# Designing a minibinder against Dyella ThiS

How can a small helical protein cover an oily patch bordered by charges? That is the problem posed by this site on the thiamine biosynthesis protein ThiS from Dyella, where nonpolar side chains on strands and loops lie beside acids, histidines and arginines.

Target sequence: MGGRARRCRCIARRRAGRCLRQRPSGRVPALRECPMKVRINLFGALRDADASGYIELEVPEPCTIGELRELLRDHLRTYAPHISVGLVQRSAFASNDEILHNHRLLPEHGQIAILPPVSGG

Starting binder, 67 residues: SYLEEKRVFIENSIAFVRDAYRRNGHLTPEARRPAAMFARVIRRLQREGLPPDLEALAREFFGLIAQ

All structures and binding effects described here are predicted by computer rather than measured in a laboratory. Each candidate makes one substitution in the best design so far, and only improvements are carried forward.

Candidate 1. Binder R40, in helix 2, forms a salt bridge with target D97. What happens when R40E reverses its charge? Result: predicted binding is about the same, and arginine stays. E40 still touches D97, while binder R44 takes over the salt bridge, which may offset the loss.

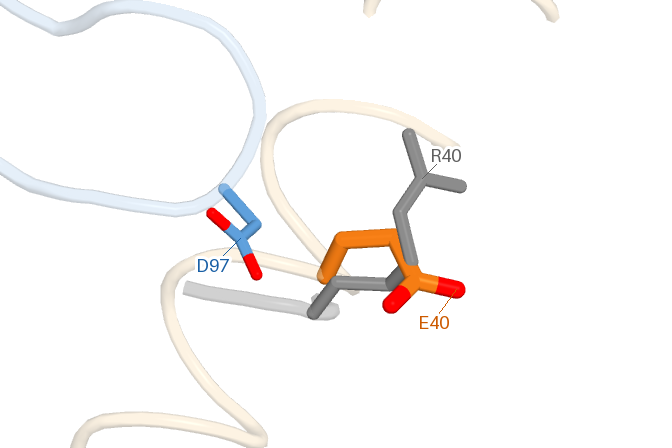
R40E beside target D97, with the old side chain gray, the new one orange and the target blue. Dashes in these pictures mark polar contacts in a single prediction; the text goes by what most predictions agree on, which may be fewer bonds.

Candidate 2. Binder S13, in helix 1, only grazes target L115. What does a large ring do in S13F? Result: predicted binding is much weaker. No reliable bound arrangement emerges, possibly because the ring has too little room.

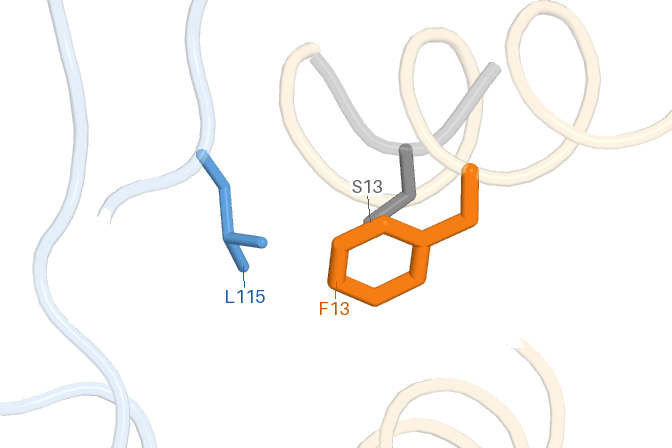
S13F near target L115.

Candidate 3. In helix 1, binder N12 hydrogen-bonds to the target backbone at R90 and L115 and rests against L115, P116 and P117. How does nonpolar N12I fare? Result: much weaker predicted binding, with no convincing placement of the binder. Isoleucine branches close to the backbone and may fit this spot poorly.

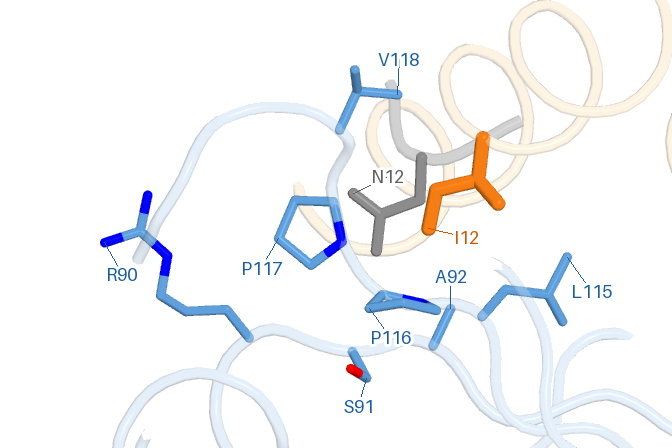
N12I with target R90 to A92 and L115 to V118.

Candidate 4. Binder F38, in helix 2, lies against target F43 and L115. What if F38Y adds a hydroxyl? Result: predicted binding weakens sharply, and the complex cannot be modelled with confidence. Burying a polar group among nonpolar neighbors is a plausible cost.

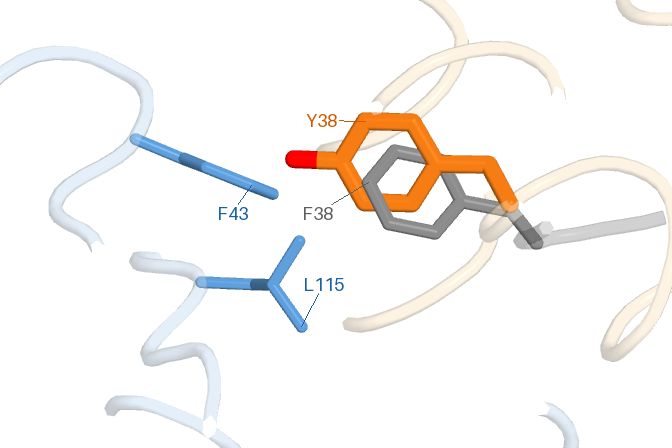
F38Y beside target F43 and L115.

Candidate 5. Binder E5, in helix 1, touches target H101 and hydrogen-bonds to it and to N102. What does E5H change? Result: binding is predicted to be far weaker. Histidine still touches H101 but makes none of those hydrogen bonds, and binder N12 loses its bond to target R90. Glutamate's flexible, charged side chain probably suits this polar edge better.

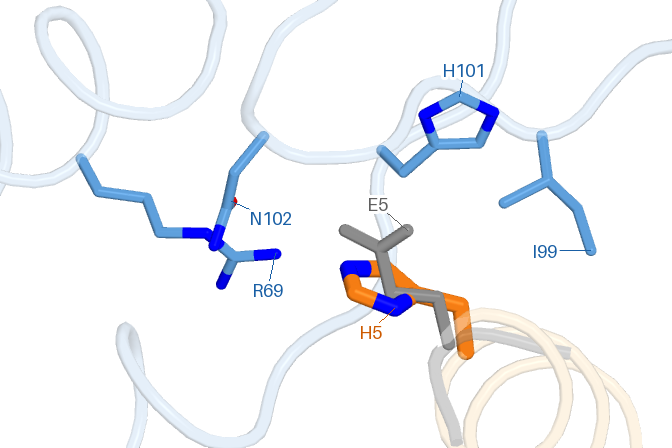
E5H among target R69, I99, H101 and N102.

Candidate 6. What if R40Y replaces the binder arginine paired with target D97 by an aromatic residue? Result: predicted binding is weaker. Tyrosine contacts D97 without a salt bridge, and binder M37 now meets target N96. Unlike with R40E, no replacement bridge appears, which may explain the difference.

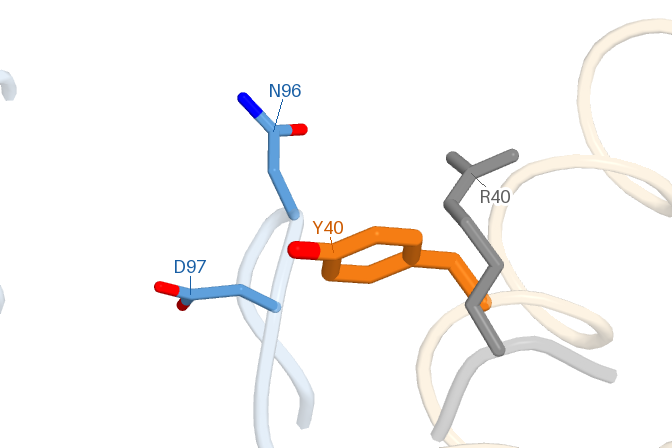
R40Y near target N96 and D97.

Candidate 7. F38M exchanges the binder ring lying on target F43 and L115 for a flexible nonpolar chain. How does it compare? Result: far weaker predicted binding. Methionine keeps L115 but loses F43, suggesting that this patch favors a broad aromatic face.

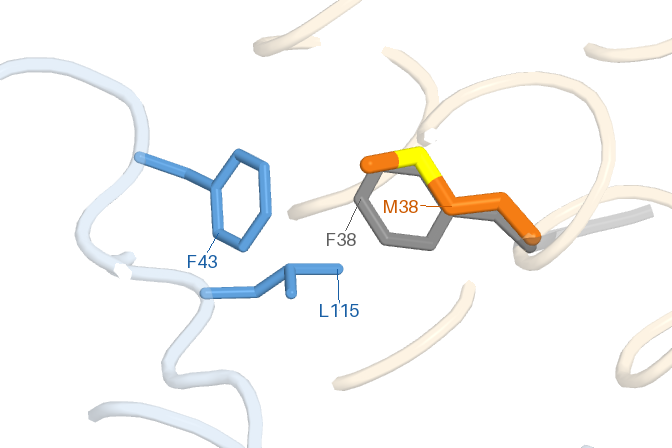
F38M with target F43 and L115.

Candidate 8. Binder F9, in helix 1, nestles among target A92, A94, I99 and L115. What is the effect of the smaller side chain in F9I? Result: predicted binding becomes much weaker, with no dependable model of the complex. Isoleucine is also oily, but probably cannot span the same surface.

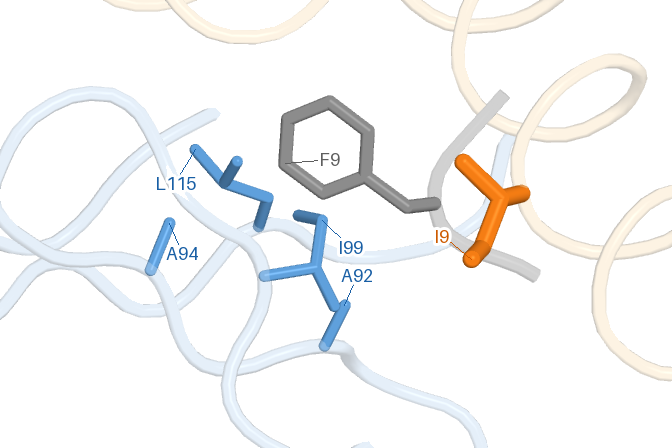
F9I among target A92, A94, I99 and L115.

Candidate 9. S13D puts an acid where the binder's serine brushes target L115. How does the design respond? Result: predicted binding is far weaker, and the binder's position is uncertain. A charge beside leucine may lose contact with water without gaining a partner.

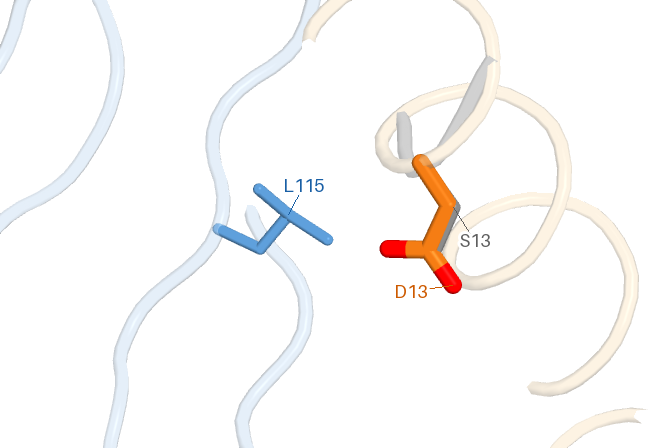
S13D near target L115, overlaid on the earlier design's pose.

Candidate 10. Binder Y2, in the opening loop, leans on target H101. What comes of enlarging its ring with Y2W? Result: weaker predicted binding. Tryptophan touches the same histidine, so the contacts do not explain the decline.

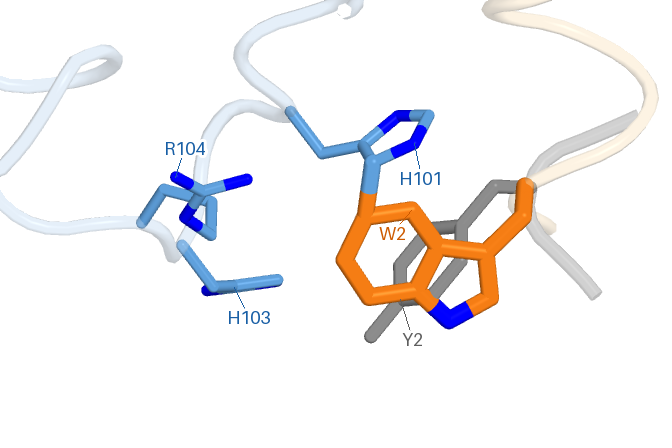
Y2W with target H101, H103 and R104.

Candidate 11. Binder P34, in helix 2, sits against target F43. What happens with the similarly sized valine of P34V? Result: predicted binding is much weaker. Valine still meets F43, but binder F16 loses target L115 and binder V41 loses target I99. Proline may help set how the helices lie across the site.

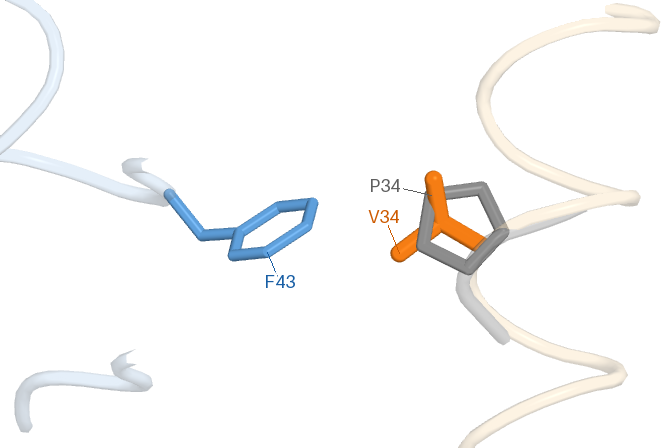
P34V beside target F43.

Candidate 12. In helix 2, binder R44 rests against target E98. How does R44Y fare along this acidic loop? Result: binding is predicted to weaken greatly, and no trustworthy bound structure appears. The long, rigid ring may be hard to accommodate where arginine can bend.

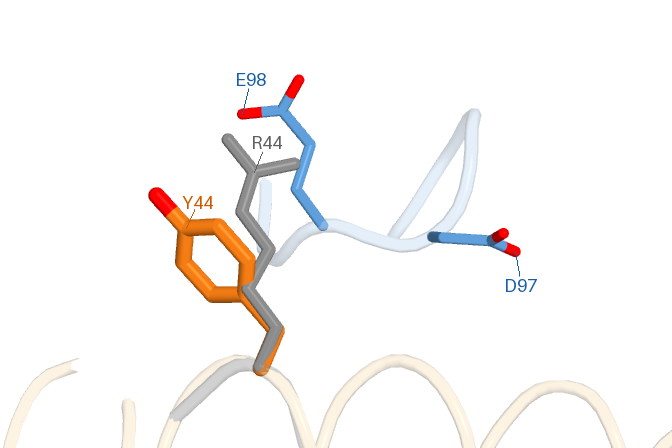
R44Y near target D97 and E98, overlaid on the earlier design's pose.

Candidate 13. What if R44H instead replaces that arginine beside target E98 with a smaller polar ring? Result: predicted binding is essentially unchanged, so arginine stays. Histidine only skims target D97. Positive charge therefore seems dispensable here, pointing to size or shape as tyrosine's problem.

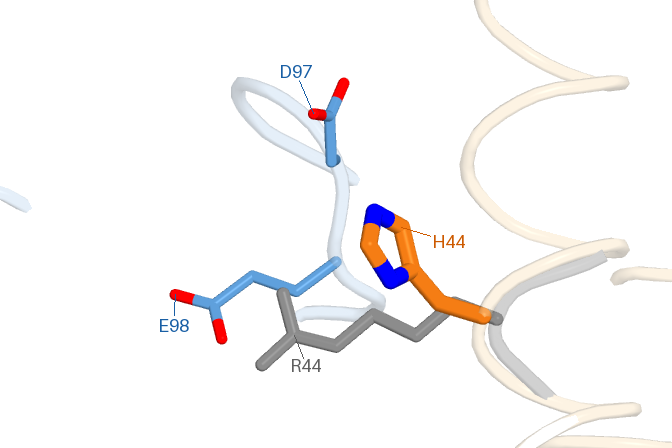
R44H beside target D97 and E98.

Candidate 14. F38W puts a double ring in place of the binder phenylalanine touching target F43 and L115. What follows? Result: predicted binding is much stronger, and this becomes the best design so far. Tryptophan keeps both contacts and reaches target A113 on a strand, although binder V41 loses target I99. The wider ring likely covers the nonpolar patch more completely.

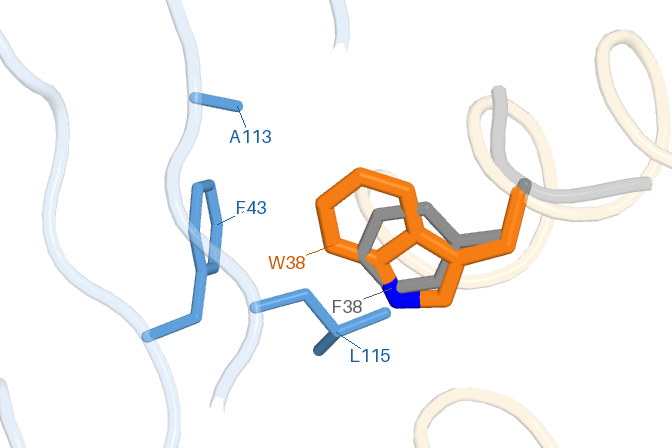
F38W with target F43, A113 and L115.

Candidate 15. With W38 now in the binder, what does P34D do by swapping the proline on target F43 for an acid? Result: far weaker predicted binding. Aspartate keeps F43, hydrogen-bonds to the backbone of target G44 and forms a salt bridge with target R47, but the binder shifts. Its M37 gains target F43 and L115, and its V41 regains I99. Meanwhile, binder E5 and N12 lose their bonds to the target backbone at N102 and R90, and binder K6 leaves target I99. Disturbing helix 1 may outweigh the gains along helix 2.

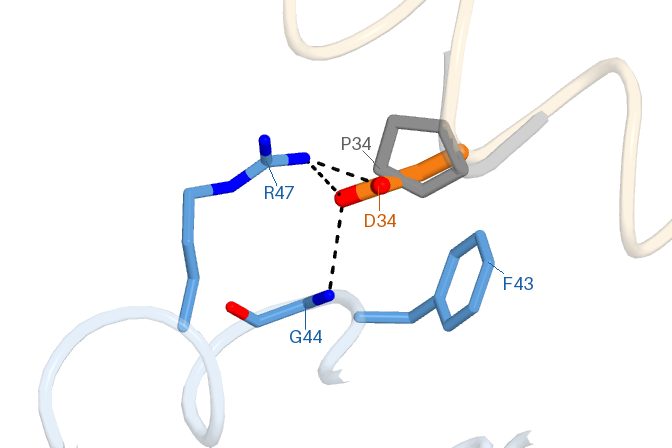
P34D with target F43, G44 and R47, the old binder overlaid on the new pose.

Candidate 16. Binder N12 bonds to the target backbone at R90 and L115 and touches L115 through P117. What happens when N12A trims it to a methyl group? Result: predicted binding is stronger, and N12A joins F38W in the best design so far. Alanine touches only L115. Binder E5 gains a salt bridge with target R69 and contacts with A92 and I99, while losing its bond to the N102 backbone. Binder K6 and F16 part from target I99 and L115, respectively. Unlike bulky isoleucine, small, helix-friendly alanine may let helix 1 settle well enough to repay the lost hydrogen bonds.

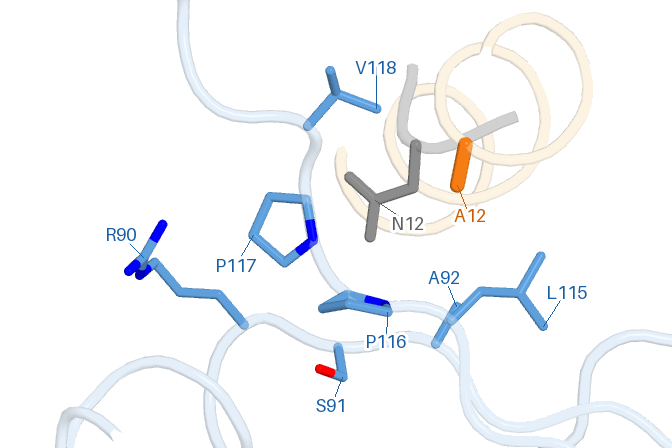
N12A with target R90 to A92 and L115 to V118.

Candidate 17. F9T places a small polar residue where the binder's ring contacts target A92, A94, I99 and L115. How does it compare? Result: predicted binding is much weaker, without a well-defined complex. As with isoleucine, removing the ring probably leaves this nonpolar surface poorly covered.

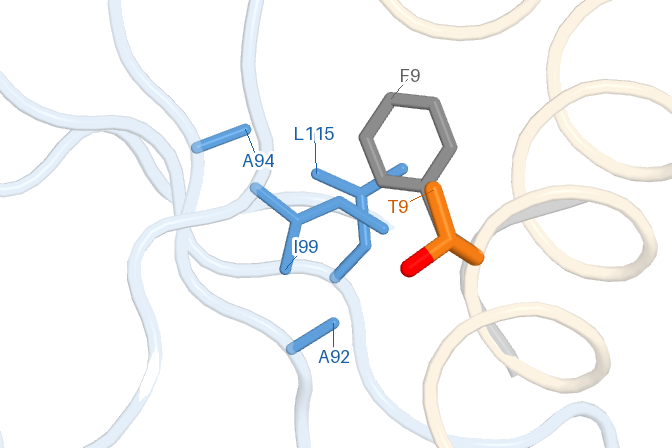
F9T among target A92, A94, I99 and L115, overlaid on the earlier design's pose.

The best design overall carries F38W and N12A. Its predicted binding is much stronger than the starting binder's, and its interface is modelled with confidence.

Final sequence: SYLEEKRVFIEASIAFVRDAYRRNGHLTPEARRPAAMWARVIRRLQREGLPPDLEALAREFFGLIAQ

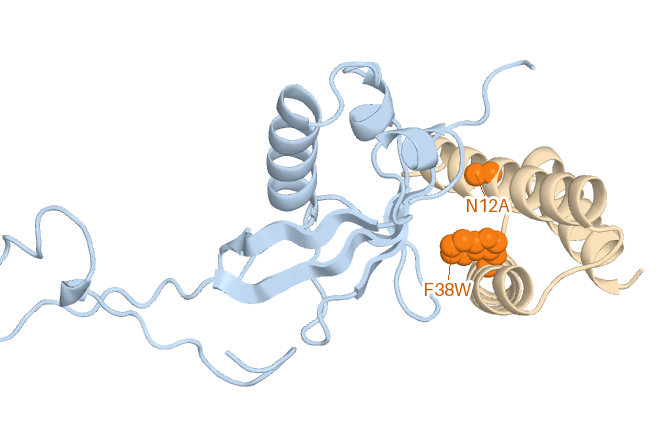
The final complex, with the target pale blue, the binder pale orange and the side chains changed by N12A and F38W as orange spheres.

What does this target want from a binder? The predictions favor an aromatic center, with binder F9 over target A92, A94, I99 and L115, and binder W38 against target F43, A113 and L115. Nearby, they favor small residues, alanine at binder position 12 and serine at 13, along with proline at 34. At the edge, they prefer binder Y2 against target H101 and binder E5 between target R69 and H101. The binder's arginines at 40 and 44 face the target's acidic loop, though neither charge appears essential when changed alone.

The predictions disfavor smaller nonaromatic residues at binder position 9, tyrosine or methionine at 38, isoleucine at 12, a large ring or an acid at 13, and tyrosine at 40 or 44. They also discourage replacing binder P34, even when the replacement adds a hydrogen bond and a salt bridge.